A protein face made of a helix and a neighbouring strand poses a mixed chemical problem: a binder has to cover nonpolar side chains without leaving nearby polar groups, including the backbone, stripped of water and unpaired. Here that face belongs to the UPF0237 protein DDW16_04025 from Bacillota, possibly a single domain of it, and the binder is a nanobody. Every structure and outcome below is a computed prediction, and none has been confirmed by experiment.

The target sequence is: MNVKAIVSVIGKDNVGIIAKVSAYLSEIGGNIEDISQTLMQGYFVMIALVDFNKAEVHFAEIEKHFEEMGKKLGLSIRLQREEIFNAMHRI

The starting nanobody is: QVQLVESGGGLVQPRGSLRLSCAASGFTSSILLMSWYRQAPGKEREMVSTINIKNGNTNYSDSVKGRFTISRDNAKNTVYLHMNSLKPEDTAVYYCNAITRKSVPWGQGTQVTVSS

Predicted structure:
């Protein structure tokens, strides 16, 4: 069972977004294993590899939470399970 | 918990140079990314530069590329912002920030003033 996922955030540069995303991940037991962050003309791009092994929340609930957070803040926040990337690579 | 303390701010002439320091203490092994932000009067706080603590990768805002360099000293748990070719528009309070596994701590800020 794959318990890791990629969290991606794309949108306007906004200091509060990183704090909100990190706070939620910590609350649900997500562990950030690696993170990359890029600034481009006021656009913010963050990619984080997160281990959800200890999380008590289903991926569908996490996806919905990030979708709602992104809509509220005017950002694209996506959650993609590592399992999907592994399947795509084998094709 | 992680605490961050900035230092090295001050008054400098245009085209001058300055080095800011951000010393981290506490549970520093949890730090994944460290960043410099700045806030000019009447403006929103903006990201200036980031460094990934694991692999050393850096990123810069367009406004500082080629003039500012972020670096780290892992032995001292300190990140630096080397600022060259300073302009009046670089005048701001500069804040250090970290993303840890559990929190996003901020420093108190250090004032940089660039004036002729």
């Amino acid at each position: 069972m794959n318990v890791k996922a990629i969290v991606s955030v794309i949108g306007k540069d906004n200091v509060g977004i990183i704090a909100k995303v990190s706070a939620y991940l910590s609350e649900i037991g997500g562990n950030i294993e690696d993170i990359s962050q890029t600034l481009m003309q006021g656009y913010f791009v963050m990619i984080a590899l997160v281990d959800f092994n200890k999380a008590e929340v289903h991926f569908a609930e996490i996806e919905k939470h990030f979708e709602e957070m992104g809509k509220k803040l005017g950002l694209s926040i996506r959650l993609q399970r590592e399992e999907i990337f592994n399947a795509m690579h084998r094709i | 918990q992680v605490q961050l303390v900035e230092s090295g701010g001050g008054l400098v002439q245009p085209r001058g140079s300055l080095r800011l320091s951000c010393a981290a203490s506490g549970f520093t092994s949890s730090i994944l990314l460290m960043s410099w932000y700045r806030q000019a009067p009447g403006k929103e706080r903006e990201m200036v530069s980031t460094i990934n603590i694991k692999n050393g990768n850096t990123n810069y805002s367009d406004s500082v590329k080629g003039r500012f360099t972020i670096s780290r000293d892992n032995a001292k748990n300190t990140v630096y912002l080397h600022m060259n070719s300073l302009k009046p528009e670089d005048t701001a309070v500069y804040y250090c920030n970290a993303i840890t596994r559990k929190s996003v701590p901020w420093g108190q800020g250090t004032q940089v003033t660039v004036s002729s």

Residues are numbered sequentially along each chain, not by an antibody scheme. The target's helical side runs from Val15 to Ser26 and its strand side from Asn31 to Leu39. Mutations are always in the binder, whose variable loops are CDR1, CDR2 and CDR3. Each mutant is compared with the parent sequence, meaning the best design so far.

## Position 33

Which way does predicted affinity move with Leu33Phe in CDR1? It stays about level, and the parent sequence is kept.

Leucine rests against the target's Ile35 and Gln37, and the larger ring also reaches Ile18. The binder shifts, gaining contacts through its CDR1 and CDR3 while its framework gives up packing on the target's Val15 and Leu39. The gains and losses may simply cancel.

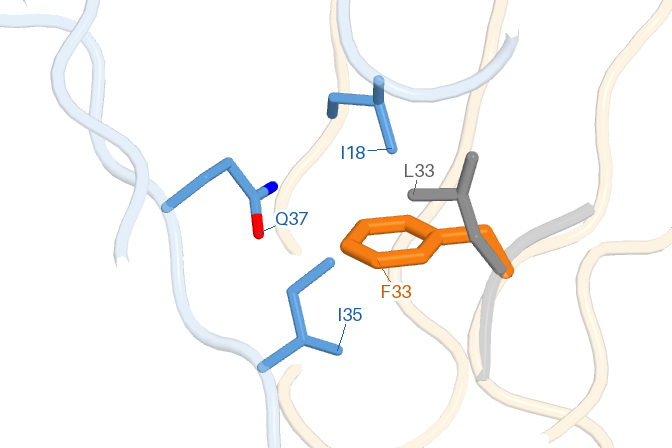
Leu33Phe near target Ile18, Ile35 and Gln37, with the old binder laid onto the new pose, the old side chain gray, the new one orange and target residues blue. The close-ups each come from a single predicted structure, whose polar contacts are dashed; the text follows the consensus of the predictions, so the two can differ.

## Position 102

Does Lys102Thr in CDR3 make the binder stick better in the model? Yes, much better, and this mutant becomes the parent sequence.

Lysine only grazes the target's Ser26, whereas threonine hydrogen-bonds to it through its own backbone. A compact, branched side chain may help the loop settle against the helix. The whole binder also moves: its Lys54 forms a salt bridge with the target's Asp34, replacing a hydrogen bond from Asn52, so the benefit need not be purely local.

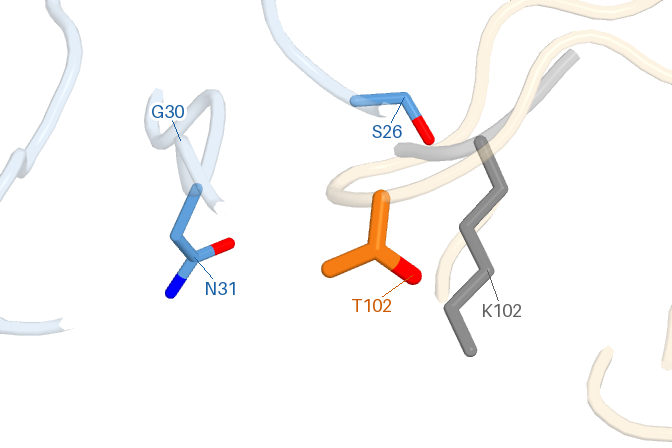
Lys102Thr beside target Ser26, Gly30 and Asn31.

## Position 101

Would Arg101Thr in CDR3 be expected to raise or lower binding? Neither appreciably, so the parent sequence stands.

Both residues pair backbone to backbone with the target's Ile32. Arginine also leans on the target's Glu33, while threonine leans on Ile32 itself. The main-chain bond probably matters more than either side chain.

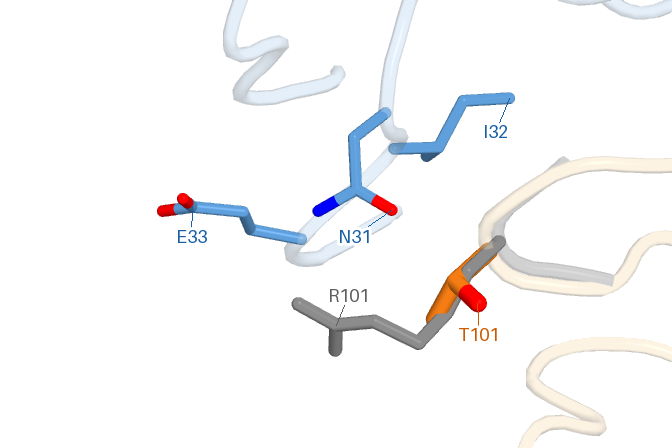
Arg101Thr beside target Asn31, Ile32 and Glu33.

## Position 33 with Thr102 present

Is the binder predicted to bind better or worse after Leu33Phe, now that it carries Thr102? Far worse, and the mutation is dropped.

Leucine already reaches the target's Ile18, Ile35 and Gln37 in this pose, so phenylalanine finds no new partner. The contacts alone do not explain the fall, but the shifted binder may have less room for a ring. A mutation's effect can depend on its background.

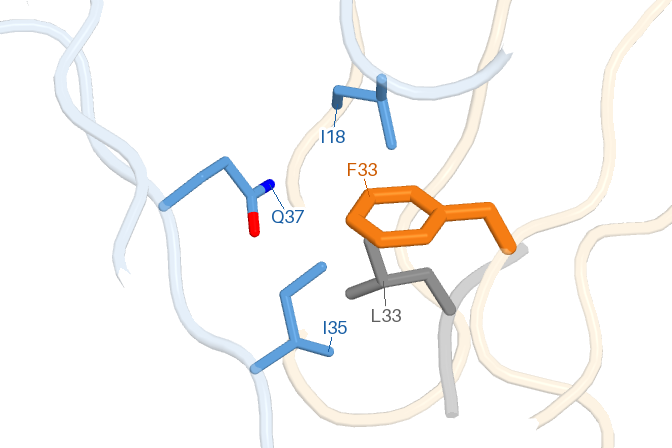
Leu33Phe among target Ile18, Ile35 and Gln37.

## Positions 55 and 103

Is modelled binding impaired by Asn55Phe in CDR2 together with Ser103Lys in CDR3? Yes, severely, and neither is kept.

The original residues only brush the target, Asn55 at Ser36 and Ser103 at Ser26. The mutant cannot be placed reliably on the target, so there are no new contacts to read. Both replacements add bulk, but either could be responsible.

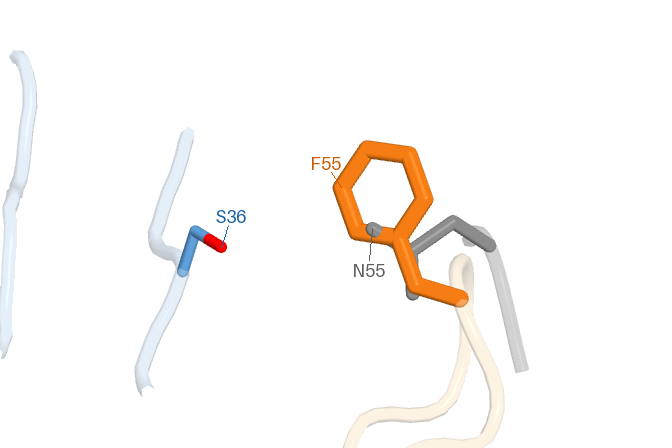
Asn55Phe near target Ser36.

## Positions 102 and 104

Where does predicted affinity go with Thr102Asn and Val104Thr in CDR3? Downward, so the parent sequence remains.

Asparagine keeps the backbone bond to the target's Ser26. Val104 lies across the target's Ala19, Ser22 and Ala23, but threonine touches only Ser22. Trading a methyl for a hydroxyl plausibly suits those alanines poorly, though the two mutations cannot be separated. A new hydrogen bond from the binder's Thr50 to the target's Gln37 does not compensate.

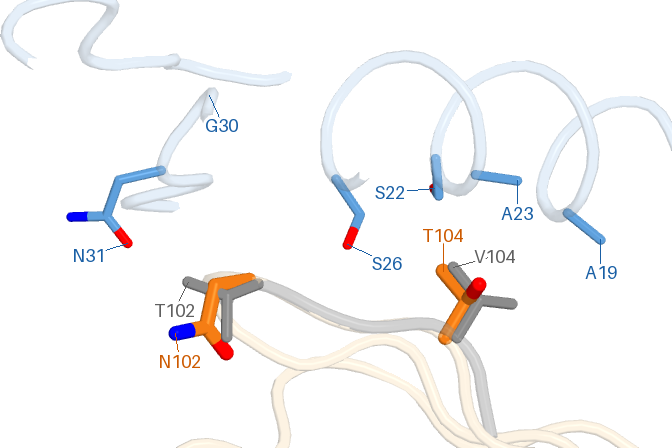
Thr102Asn and Val104Thr near target Ala19, Ser22, Ala23 and Ser26.

## Position 32

Does Leu32Gly in CDR1 improve computed binding? No, it makes it far worse and is discarded.

The binder's leucine covers the target's Ile32 and Ile35. With glycine, no dependable bound arrangement emerges. Removing the side chain probably uncovers this nonpolar patch and may also loosen the loop.

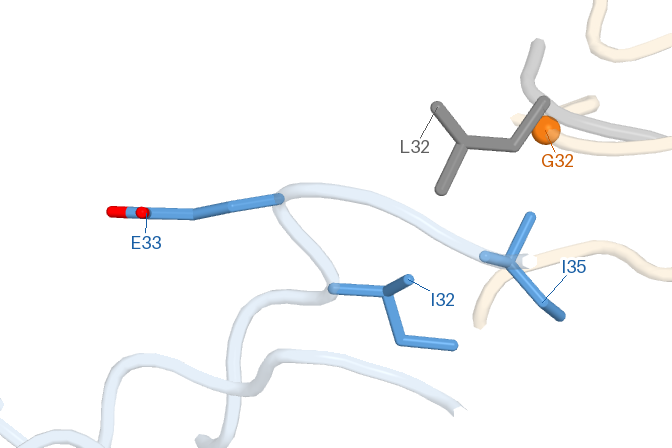
Leu32Gly near target Ile32, Glu33 and Ile35.

## Positions 50 and 99

Should Thr50Asp in CDR2 plus Ile99Arg in CDR3 raise or lower predicted binding? They lower it sharply, and the parent sequence is retained.

Thr50 sits against the target's Gln37, and Ile99 against its Ile18, Ala19 and Ser22. The mutant's position on the target is uncertain. Both mutations put charge into an uncharged area, where shedding water is likely to be costly, but their shares are unknown.

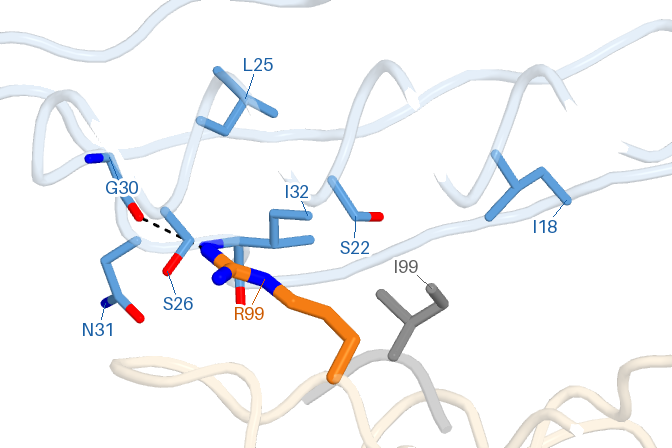
Ile99Arg near target Ile18, Ser22, Leu25 and Ser26.

## Positions 32 and 59

Would the binder be expected to hold better or worse after Leu32Arg in CDR1 and Asn59Asp in CDR2? Much worse, so both are set aside.

Arginine hydrogen-bonds to the backbone of the target's Ile32 but loses leucine's packing on Ile32 and Ile35. Aspartate keeps asparagine's bond to the target's Leu39 backbone but leaves Thr38. The binder also loses its Lys54 salt bridge and Val104's contact with the target's Ala19. Lost nonpolar cover would fit the glycine result, although this pair does not isolate it.

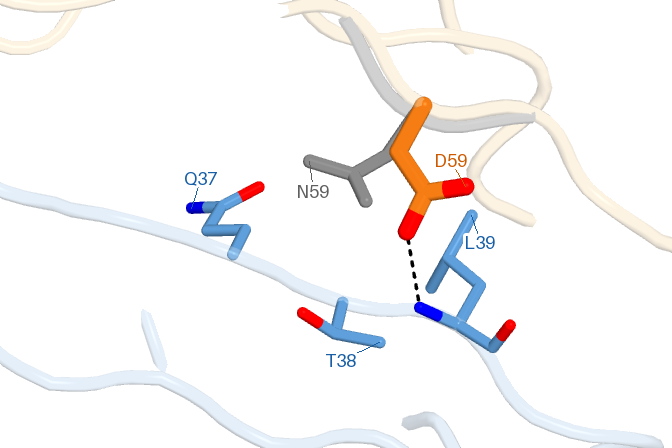
Asn59Asp near target Gln37, Thr38 and Leu39, with the old binder laid onto the new pose.

## An aromatic residue at 102

Does Thr102Tyr impair predicted binding? Yes, and threonine stays.

The backbone bond to the target's Ser26 survives, but the binder's Lys54 parts from the target's Asp34. That backbone bond is evidently not enough on its own. Threonine's compact shape may position the binder better than a large ring does.

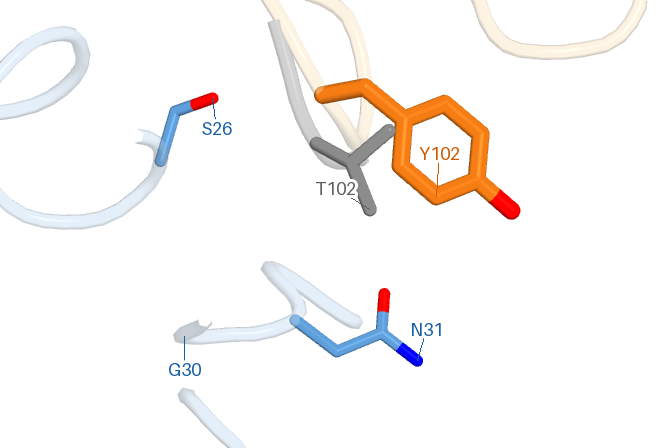
Thr102Tyr beside target Ser26, Gly30 and Asn31.

## Positions 33 and 57

In which direction does computed affinity move with Leu33Phe and the CDR2 mutation Asn57His? Down, leaving the parent sequence in place.

Phenylalanine meets the same target residues as leucine, while histidine loses asparagine's hydrogen bond to the target's Gln37 backbone. The binder's Asn52 also releases the target's Ile35 backbone, amid other contact changes. Leu33Phe alone is predicted to be even more damaging in this parent sequence, so the decline cannot be pinned on histidine.

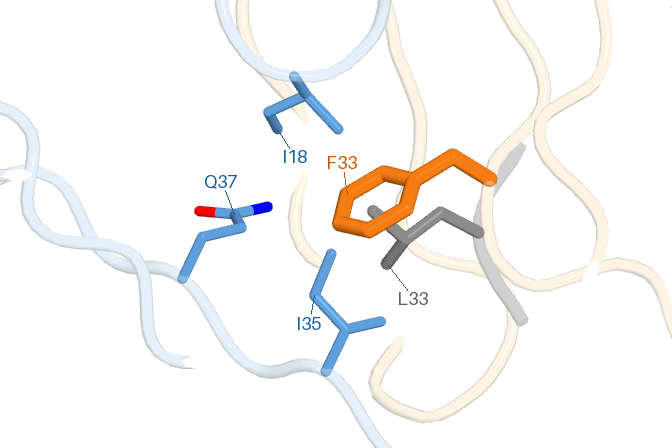
Leu33Phe beside target Ile18, Ile35 and Gln37.

## Positions 99 and 101

Do Ile99Val and Arg101Thr in CDR3 make the modelled binder stick better? Yes, and both pass into the new parent sequence.

Valine keeps contact with the target's Ser22 but withdraws from Ile18 and Ala19. Thr101 preserves the backbone pairing with the target's Ile32 and rests against that residue. Elsewhere, the binder's Asn59 gains a hydrogen bond to the target's Gln37, and Val104 leaves Ala19. Since Arg101Thr alone is neutral, the gain probably comes from valine or the combination, perhaps because a slimmer CDR3 seats more easily.

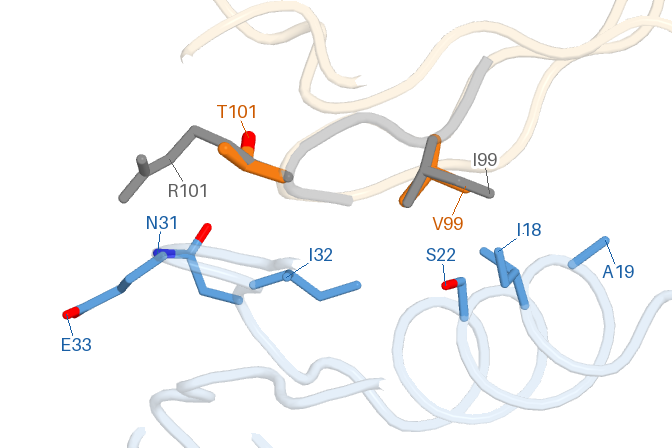
Ile99Val and Arg101Thr near target Ile18, Ala19, Ser22, Ile32 and Glu33.

## Positions 52 and 102

Are Asn52Thr in CDR2 and Thr102Asp in CDR3 expected to raise or lower binding? Lower it, and neither carries forward.

Asn52 hydrogen-bonds to the target's Ile35 backbone, whereas threonine bonds to Gln37 instead. Aspartate keeps the backbone link to the target's Ser26, but the binder's Thr101 loses its packing on Ile32. Either the lost grip on the strand or the new charge could account for the result.

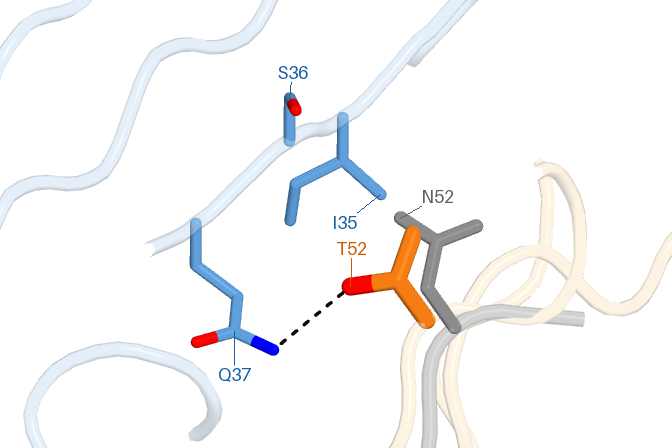
Asn52Thr near target Ile35, Ser36 and Gln37.

## Position 57

Is predicted binding better or worse after Asn57Glu in CDR2? Worse, so asparagine remains.

In this parent sequence Asn57 only skims the target's Gln37. Glutamate brushes Ser36, Gln37 and Thr38 without engaging them, and the binder's Asn59 loses its hydrogen bond to Gln37. A longer side chain with an unpaired charge may disturb this polar network.

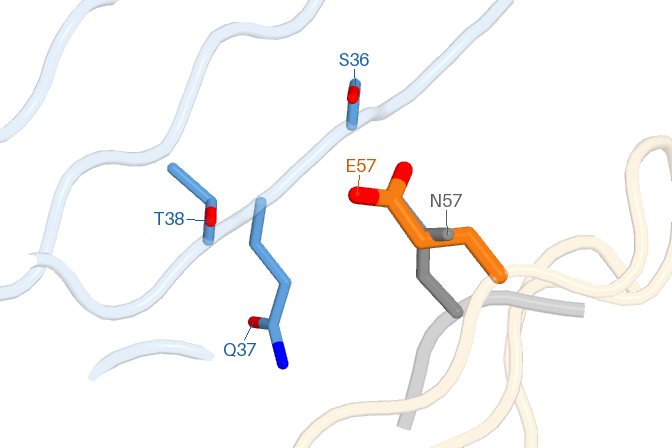
Asn57Glu near target Ser36, Gln37 and Thr38.

## Position 50

Is computed binding impaired by Thr50Val in CDR2? No, it is enhanced, and this mutant becomes the parent sequence.

Threonine here contacts the target's Ile18, and valine contacts both Ile18 and Gln37. The binder's framework Met47 also settles onto the target's Val15 and Gly16. Replacing a hydroxyl with a methyl preserves the shape and probably suits these largely nonpolar surroundings.

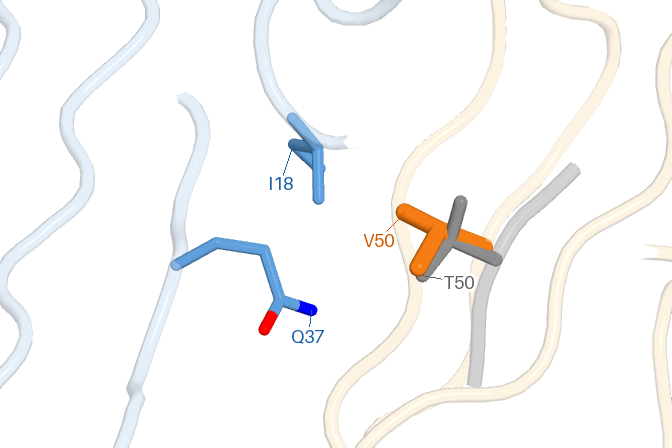
Thr50Val beside target Ile18 and Gln37.

## Loop positions 33 and 57

Which way does predicted affinity move with Leu33Pro and Asn57Thr? Steeply downward, and both are rejected.

Leu33 now rests on the target's Ile35, and Asn57 again bonds to the Gln37 backbone. The mutant yields no trustworthy complex. Proline could distort CDR1 and threonine could miss the backbone bond, but neither is tested alone.

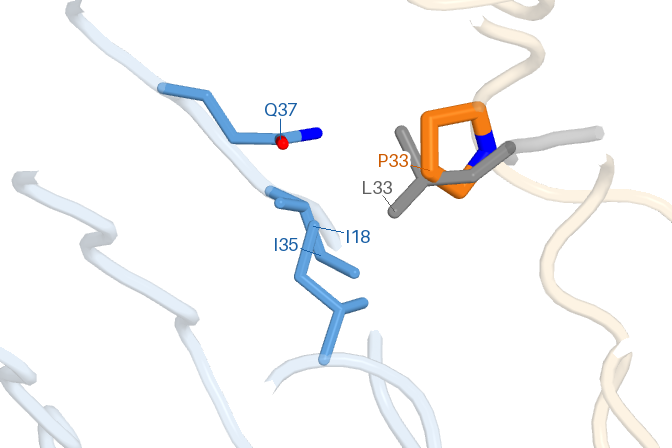
Leu33Pro near target Ile18, Ile35 and Gln37.

## A phenol at 33

Does Leu33Tyr help the binder stick in the model? No, predicted binding is far worse, and leucine is kept.

Leucine's contact with the target's Ile35 gives way to an unresolved binding mode. As with phenylalanine once Thr102 is present, a rigid ring may fit poorly here, and tyrosine adds a hydroxyl that needs a partner.

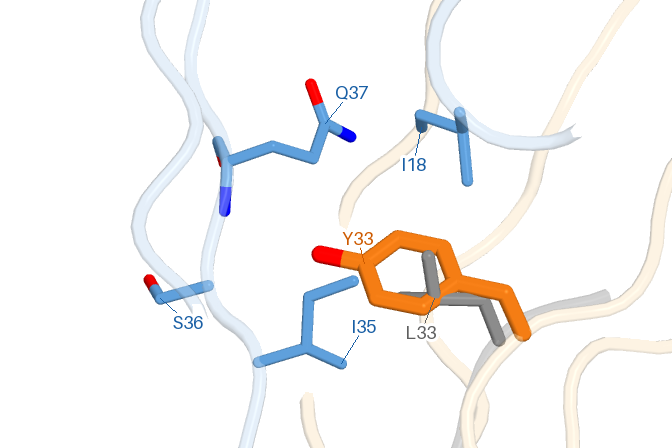
Leu33Tyr near target Ile18, Ile35, Ser36 and Gln37.

## What the target wants

The best design carries Thr50Val, Ile99Val, Arg101Thr and Lys102Thr. It is predicted to bind far better than the starting nanobody, although confidence in its interface is only moderate.

Its sequence is: QVQLVESGGGLVQPRGSLRLSCAASGFTSSILLMSWYRQAPGKEREMVSVINIKNGNTNYSDSVKGRFTISRDNAKNTVYLHMNSLKPEDTAVYYCNAVTTTSVPWGQGTQVTVSS

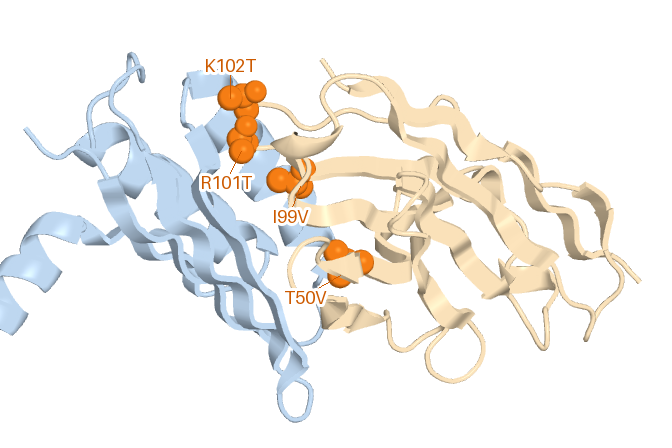
The whole final complex, with the target pale blue, the binder pale orange and side chains that differ from the start as orange spheres.

The predictions favor modest aliphatic side chains over the target's nonpolar patches. That means leucines at binder positions 32 and 33 against the strand's isoleucines, valine at 50 against Ile18 and Gln37, and valines at 99 and 104 along the helix. The binder's framework Tyr37, Met47 and Trp106 cover the target's Val15, Gly16 and Ala19.

For polar contacts, they favor threonine at binder position 102, whose backbone bonds to the target's Ser26. Position 101 pairs with the target's Ile32 backbone and accepts arginine or threonine. The binder's asparagines at 52, 57 and 59 hydrogen-bond along the strand, and its Lys54 pairs with the target's Asp34.

The predictions argue against stripping the side chain from binder position 32, putting aromatic rings at 33 or 102 in this pose, and placing glutamate at 57. New charges within the packed interface also look unfavorable, though that evidence comes from paired mutations.